Designing a minibinder for a Sphingomonadales antibiotic biosynthesis monooxygenase

Target, antibiotic biosynthesis monooxygenase: MAKIVISAQIDLDPAKRDEALRTAQPWIDGALSQPGCIHYDWSADLNNPSRVNVFEEWESEESLAAHFAGPQYAGMLGHIGQSGLIGAVSRKYRVDAEGPVYGDDGKPTEKFG

Starting binder: SEEQLRQVQVFAIQAARYAARLKDILENEPDKLSEEEKKLYIYIIKSLLGGVKSMLKTLERAQ

Structure prediction before any mutation:
């Protein structure tokens, strides 16, 4: 089954962003405990005080579907919505290949396999 | 903006989905949820609707 990667940018009221992220930890912990969650990273952008950068990795479409149907996704959505949400953009990618950036010789490569 | 209205729609749809899920559980599996779990469902629905209200206020002020 193909992994799914999600990249999202969320803009919050800059006066509320840091507190919103700090208090989001229970929803983050909950998502990380869900079957098939590999990564669930919510980070403050140091160069934009409104911006939260989100990176997620899921083992499959099935695990992501369970997340979207579950309480951790809905709870986090509600949490950010009450935290001065200005807007959000997100995209998902279905992974057809993955590999390290650096080969065994220590050199970076854009090639897979 | 169109993106902001799309976010309002996303939140409203999720609130409705969560309310329908709670109704279905209570009707078909009434002992499935503890009182604490029922409170969590209600909290989530309230939070989603709170998000809708907050975003609509922002849209009104942007005019």
């Amino acid at each position: 089954m193909a992994k799914i990667v999600i990249s999202a940018q969320i803009d919050l009221d800059p006066a509320k962003r840091d507190e919103a992220l700090r208090t989001a930890q229970p929803w983050i912990d909950g998502a990380l405990s869900q079957p098939g969650c590999i990564h669930y990273d919510w980070s403050a952008d140091l160069n934009n005080p409104s911006r939260v950068n989100v990176f997620e990795e899921w083992e499959s479409e099935e695990s992501l579907a369970a997340h979207f149907a579950g309480p951790q996704y809905a709870g986090m959505l509600g949490h950010i919505g009450q935290s001065g949400l200005i807007g959000a953009v997100s995209r998902k990618y279905r992974v057809d290949a993955e590999g390290p950036v650096y080969g065994d010789d220590g050199k970076p490569t854009e090639k897979f396999g | 903006s169109e993106e902001q209205l799309r976010q309002v729609q996303v939140f409203a749809i999720q609130a409705a989905r969560y309310a329908a899920r709670l109704k279905d559980i209570l009707e078909n599996e009434p002992d499935k949820l503890s009182e604490e779990e029922k409170k969590l469902y209600i909290y989530i629905i309230k939070s989603l609707l709170g998000g809708v209200k907050s975003m609509l206020k922002t849209l009104e002020r942007a005019q």

All structures and binding effects described here were computed, not measured.

1. The first variant had valine in place of Arg6 and glutamate in place of Tyr18 in the binder's first helix, with threonine in place of Ile44 and phenylalanine in place of Leu48 in its second. The starting design could not be placed reliably on the target, so the old residues had no assignable contacts. Predicted affinity fell. The variant's placement was also uncertain, leaving no structural explanation, and the starting design remained the current lead.

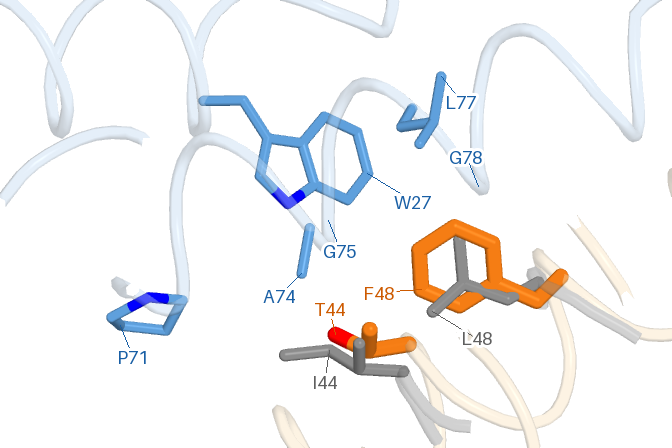
Phenylalanine in place of Leu48 and threonine in place of Ile44 near target Trp27, Pro71, Ala74 and Leu77, with old side chains gray, new ones orange and target residues blue. In every panel, a dashed line is a polar contact in that particular model; the discussion ignores those that don't recur across predictions.

2. Histidine in place of Arg6 and proline in place of Tyr18 altered two first-helix positions with no known partners. The pair was predicted to be damaging and was dropped. Again no dependable binding mode emerged. Proline lacks the backbone NH needed within a helix and may have distorted it, but its effect was not isolated.

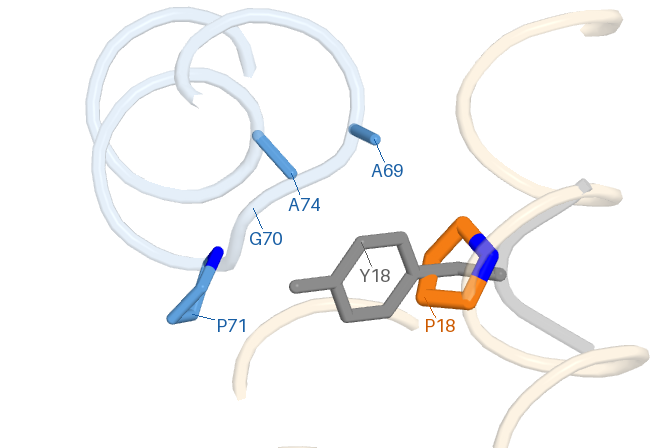
Proline in place of Tyr18, near target Ala69, Gly70, Pro71 and Ala74.

3. In the second helix, where contacts were still undefined, this variant had glycine in place of Ser47 and alanine in place of Gly50. Together they were predicted to boost binding greatly, and the variant became the current lead. The binder now had a credible position, with Gly47 grazing target Gly78, Gly81 and Gln82, and Ala50 resting against Gln82. Glycines leave a helix surface open to close approach, which a small partner may have exploited, while alanine favors helix formation. Neither replacement could be credited separately.

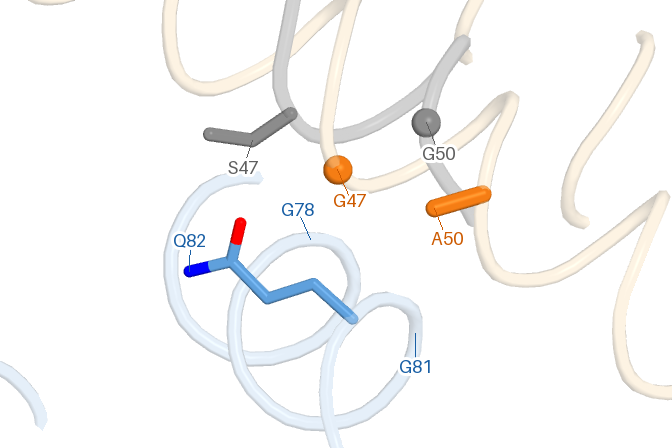
Glycine in place of Ser47 and alanine in place of Gly50, with target Gly78, Gly81 and Gln82.

4. Gln7, in the first helix, lay against Ala88 in a target strand. Glutamate in place of Gln7 was predicted to be tolerated, and the current lead stood. The new side chain kept that contact, which probably depended on the shape the two residues share more than on charge.

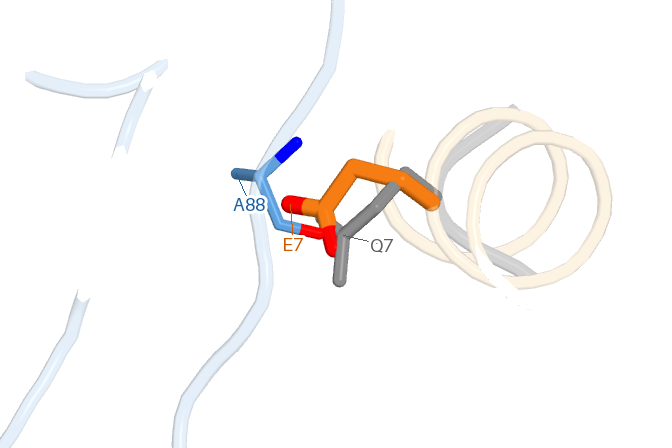
Glutamate in place of Gln7, beside target Ala88.

5. Tyrosine in place of Leu22 changed a first-helix residue that had no persistent contact with the target. Predicted affinity rose, and Tyr22 was carried forward. The tyrosine made no lasting contact in this model either, so the contacts did not explain the gain.

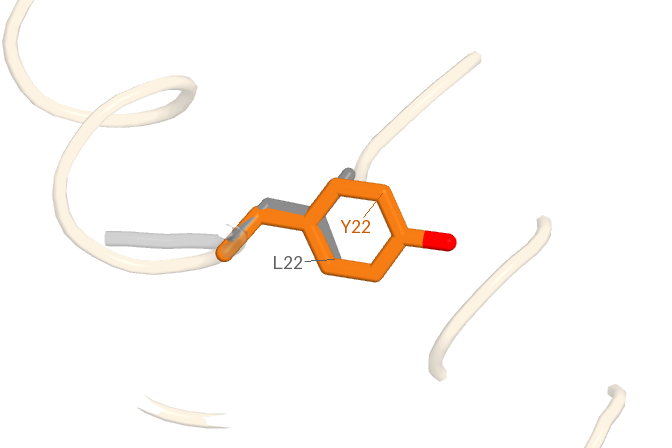
Tyrosine in place of Leu22, with no target residue close enough to be drawn.

6. Tyr18, in the first helix, formed a hydrogen bond to the backbone of target Gly70, in a loop, and leaned on target Ala74. Phenylalanine in place of Tyr18 was predicted to diminish binding sharply, so tyrosine stayed. The new ring touched target Pro71 and Ala74, but the hydrogen bond was gone. Since the two residues differ only by a hydroxyl, that group probably anchored the ring to the target's backbone.

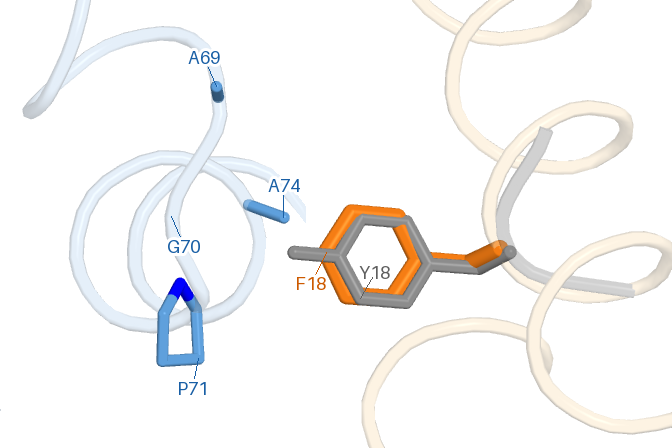
Phenylalanine in place of Tyr18, with target Ala69, Gly70, Pro71 and Ala74.

7. This variant combined leucine in place of Phe11, proline in place of Arg21, alanine in place of Gly47 and asparagine in place of Gly51. In the first helix, Phe11 had packed against target Leu77, Ile80 and Leu85, and Arg21 had brushed target Ala69. In the second, Gly47 had grazed target Gly78, Gly81 and Gln82, and Gly51 had shared a backbone hydrogen bond with Gly81. The set was predicted to be severely damaging and was discarded. The binder could no longer be placed with confidence. Proline may have disrupted the first helix, or asparagine may have crowded a close backbone approach, but the causes could not be separated.

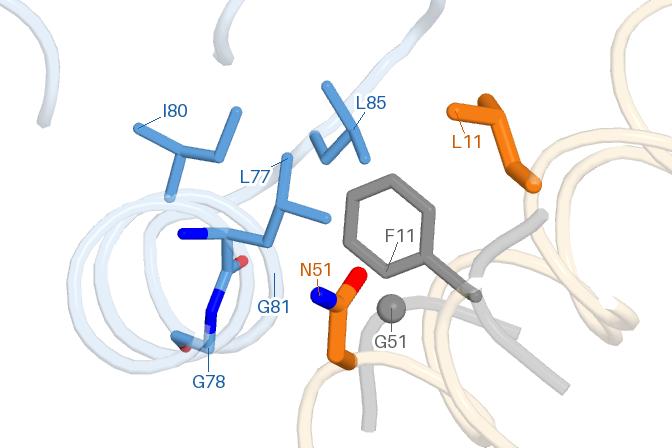
Leucine in place of Phe11 and asparagine in place of Gly51, with the variant laid onto the earlier design's pose near target Leu77, Ile80, Gly81 and Leu85.

8. Leu48, in the second helix, sat against Leu77 and Gly78 on a target helix. With lysine in place of Leu48, predicted affinity fell steeply, and leucine was retained. The variant had no reliable binding mode. A likely reason was the cost of burying a charged group against a nonpolar surface that offered it no partner.

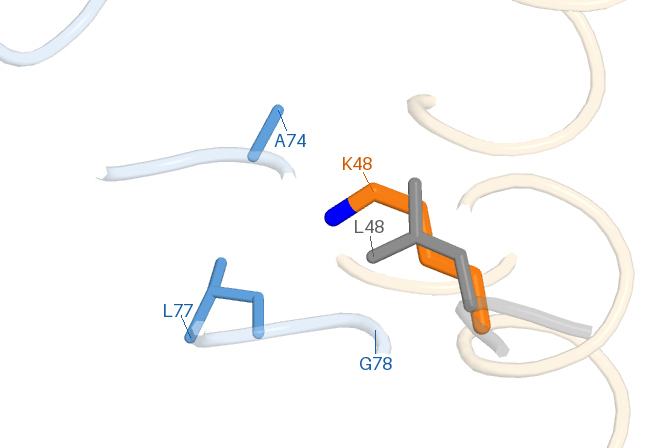
Lysine in place of Leu48, with target Ala74, Leu77 and Gly78.

9. Ser54, further along the second helix, was hydrogen-bonded to the backbone of Leu85 in a target loop. Leucine in place of Ser54 was predicted to be advantageous and entered the current lead. Leu54 packed against target Gln82, and the binder shifted. Its Gln4 gained a hydrogen bond to target Asp11 and contact with Gly87, while its Val8 reached target Leu85. Binder Tyr18 lost its hydrogen bond to target Gly70, and binder Tyr43 lost those to target His79 and Gln82. The gain may have come from this reseating more than from leucine's own contact.

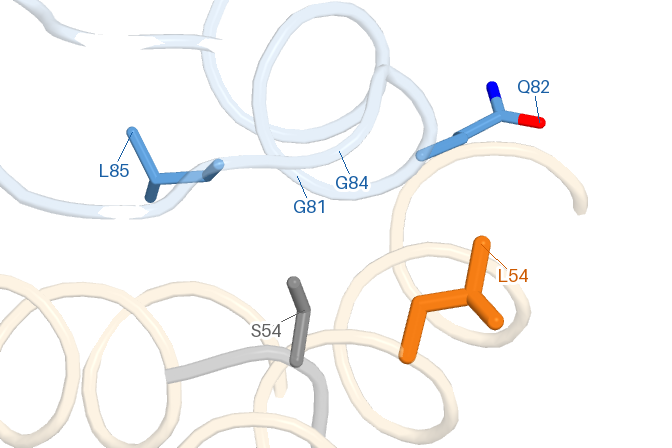
Leucine in place of Ser54, with target Gly81, Gln82, Gly84 and Leu85.

10. Lysine in place of Gly47 was paired with serine in place of Leu54. The glycine had only skimmed target Gly78 and Gln82, and the leucine had rested on Gln82. Predicted affinity hardly moved, so the current lead was kept. Lys47 lay along target Gly78, His79 and Gln82 and hydrogen-bonded to the last two. Ser54 touched Gln82 and bonded to the backbone of target Gly81, while binder Phe11 lost target Ile80. Position 47 apparently had room for a long, flexible side chain, but the added hydrogen bonds brought no net predicted gain.

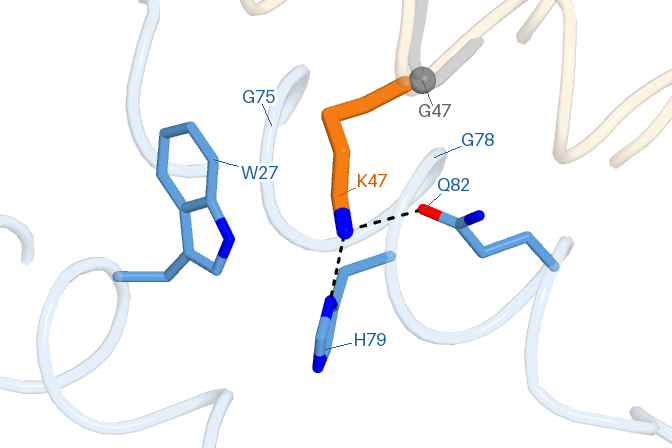
Lysine in place of Gly47, with target Trp27, Gly78, His79 and Gln82.

11. Near the start of the first helix, Glu3 packed against Val89 in a target strand. Tryptophan in place of Glu3 was predicted to diminish binding and was not adopted. The tryptophan found no stable contact, perhaps because its rigid rings could not lie along the strand as the flexible glutamate had.

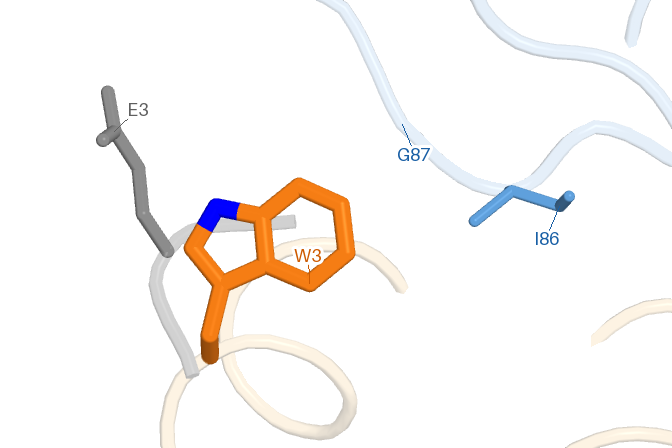
Tryptophan in place of Glu3, with the old binder laid onto the new pose near target Ile86 and Gly87.

12. Glycine in place of Val8 removed a first-helix side chain that touched target Leu85 and Gly87. The replacement was predicted to be damaging, and valine stayed. Gly8 had no consistent partner. Binder Gln7 and Phe11 picked up contacts, but binder Glu3 lost target Val89, and binder Gln4 lost target Asp11 and Gly87. A nonpolar side chain here probably helped seat this end of the helix.

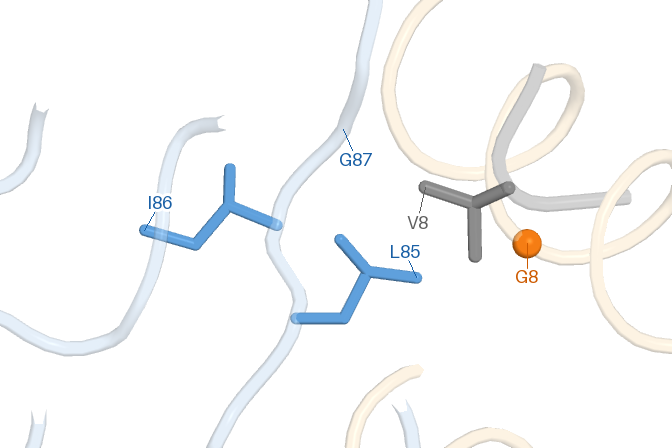
Glycine in place of Val8, with target Leu85, Ile86 and Gly87.

13. Isoleucine in place of Val8 added one carbon to the same side chain, which lay on target Leu85 and Gly87. This was predicted to be tolerated, leaving the current lead unchanged. Ile8 packed against target Leu85 and Ile86. Considered with the glycine variant, this suggested that nonpolar packing mattered here more than exact size.

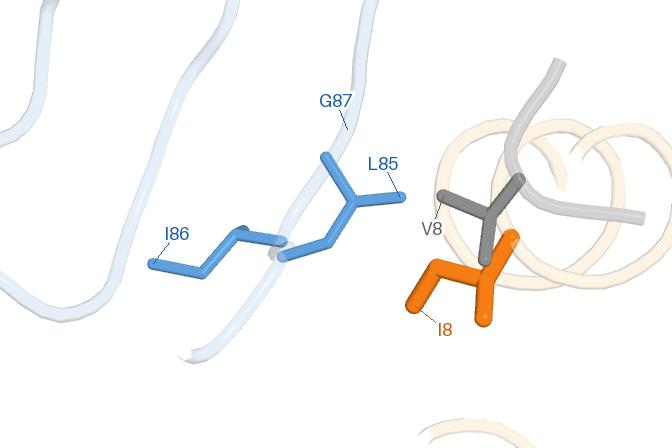
Isoleucine in place of Val8, with target Leu85, Ile86 and Gly87.

14. Binder Tyr22 had by now come to rest on target Ala74. With phenylalanine in place of Tyr22, predicted affinity held steady, and tyrosine was kept. Phe22 touched target Pro71 and Ala74, while binder Tyr18 lost contact with target Leu77. An aromatic ring seemed sufficient here, whereas the same replacement at position 18 had removed a hydrogen bond.

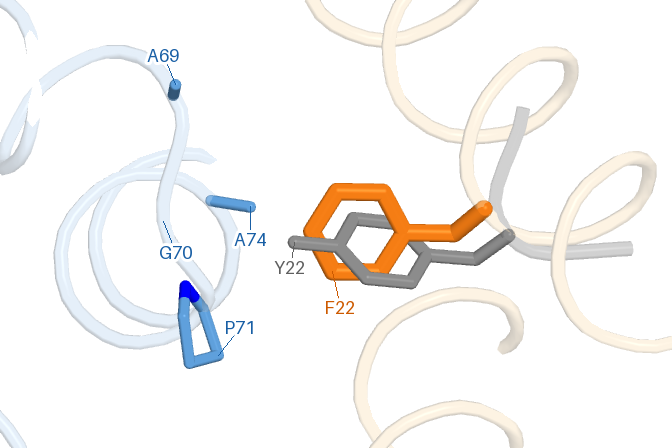
Phenylalanine in place of Tyr22, with target Ala69, Gly70, Pro71 and Ala74.

15. This variant had methionine in place of Phe11, asparagine in place of Gln14, valine in place of Tyr43 and serine in place of Leu54. In the first helix, Phe11 had contacted target Leu77, Ile80, Leu85 and Ala88, and Gln14 had brushed Leu77. In the second, Tyr43 had leaned on target Trp27 and Leu54 on target Gln82. The combination was predicted to boost binding, and all four were carried forward. Met11 kept Leu77 and Leu85, Asn14 and Val43 kept their predecessors' partners, and Ser54 added a bond to the backbone of target Gly81 while still touching Gln82. Binder Gln7 gained contact with target Val89 and hydrogen bonds to target Ser90. Smaller side chains may have let the binder settle against that strand, although no single replacement could be credited.

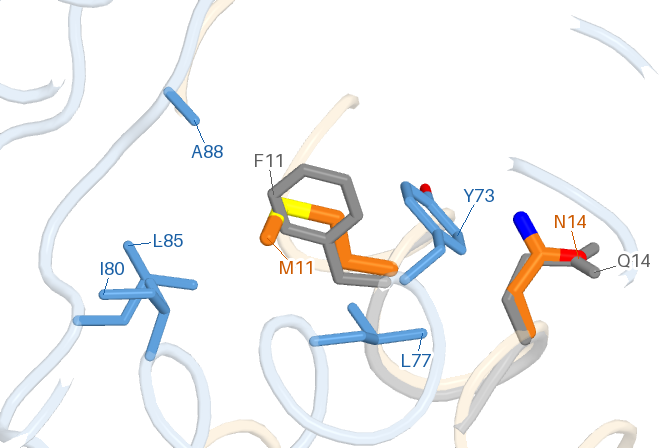
Methionine in place of Phe11 and asparagine in place of Gln14, with target Tyr73, Leu77, Ile80, Leu85 and Ala88.

16. Binder Leu48 now covered target Ala74, Leu77 and Gly78. Histidine in place of Leu48 was predicted to be strongly damaging and was rejected. His48 still touched Leu77 and Gly78 and formed a hydrogen bond to the backbone of Ala74. However, binder Glu3 and Gln7 lost target Val89, and Gln7 lost its bond to the backbone of target Ser90. Like lysine, histidine probably suited this nonpolar patch poorly, and its new hydrogen bond did not compensate.

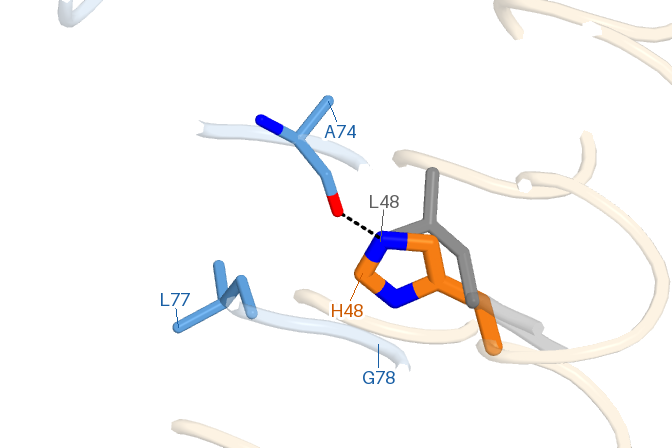
Histidine in place of Leu48, with target Ala74, Leu77 and Gly78.

17. Glutamate in place of Gln7 was tried again, now that the glutamine packed against target Ala88 and Val89 and hydrogen-bonded to both the backbone and side chain of Ser90. Predicted affinity was essentially unchanged, and glutamine remained. Glu7 reproduced all these contacts, presumably because either residue can accept hydrogen bonds at the same reach.

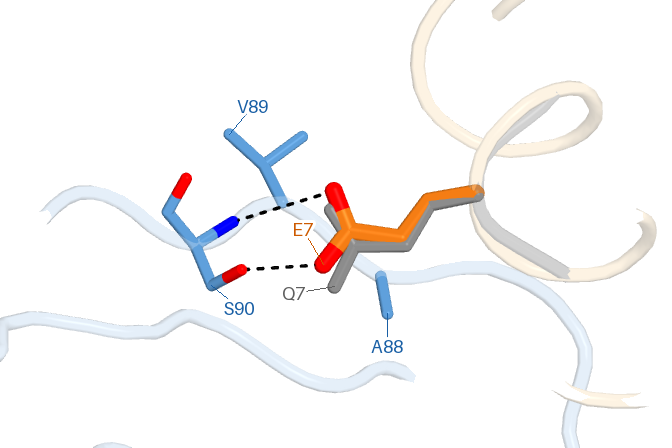
Glutamate in place of Gln7, with target Ala88, Val89 and Ser90.

18. Valine in place of Ile45 shortened a second-helix residue with no regular target contact. The replacement was predicted to be tolerated and did not displace the current lead. Val45 also stayed clear of the target, consistent with a conservative change outside the interface.

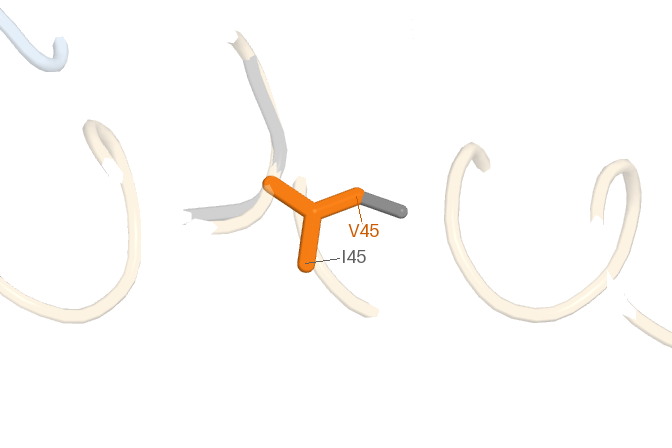
Valine in place of Ile45, with no target residue close enough to be drawn.

The best design overall was variant 15, with a confidently modelled interface and far higher predicted affinity than the start. It carried the replacements Met11, Asn14, Tyr22, Val43, Gly47 and Ala50, while position 54 had returned to serine.

Final binder: SEEQLRQVQVMAINAARYAARYKDILENEPDKLSEEEKKLYIVIIKGLLAGVKSMLKTLERAQ

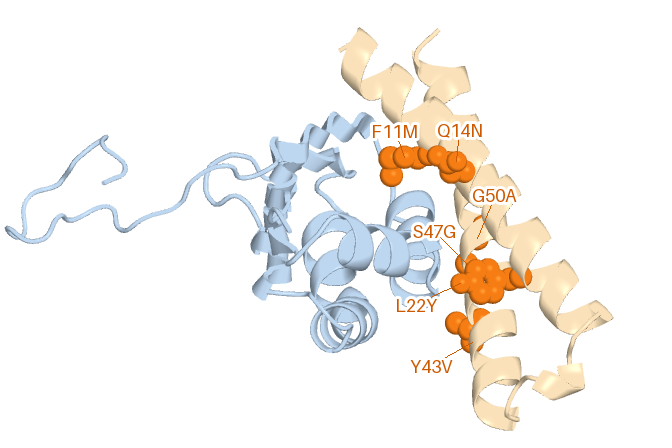
The final complex, with the target pale blue, the binder pale orange and side chains that differ from the start shown as orange spheres.

The predictions favored nonpolar packing across target Ala74, Leu77, Gly78 and Leu85. Leucine was preferred at binder position 48, valine or isoleucine served at 8, and the best design had methionine at 11. Binder Leu40, Val43 and Ile44 covered target Trp27, though none was tested alone. Near target Gly78, Gly81 and Gln82, the favored arrangement was Gly47, Ala50 and Gly51 on the binder, with some latitude at 47 and either serine or leucine at 54.

Around this patch, the models favored tyrosine at binder position 18, which finally bonded to the backbone of target Phe68, and an aromatic ring at 22 against target Pro71 and Ala74. Along the target's strands, they favored Glu3 against Val89, Gln4 bonded to Asp11, and glutamine or glutamate at 7 reaching Ser90. They argued against lysine or histidine at 48, removing the hydroxyl at 18, glycine at 8 and tryptophan at 3. Both variants with proline in the first helix also had lower predicted affinity, although each contained other replacements.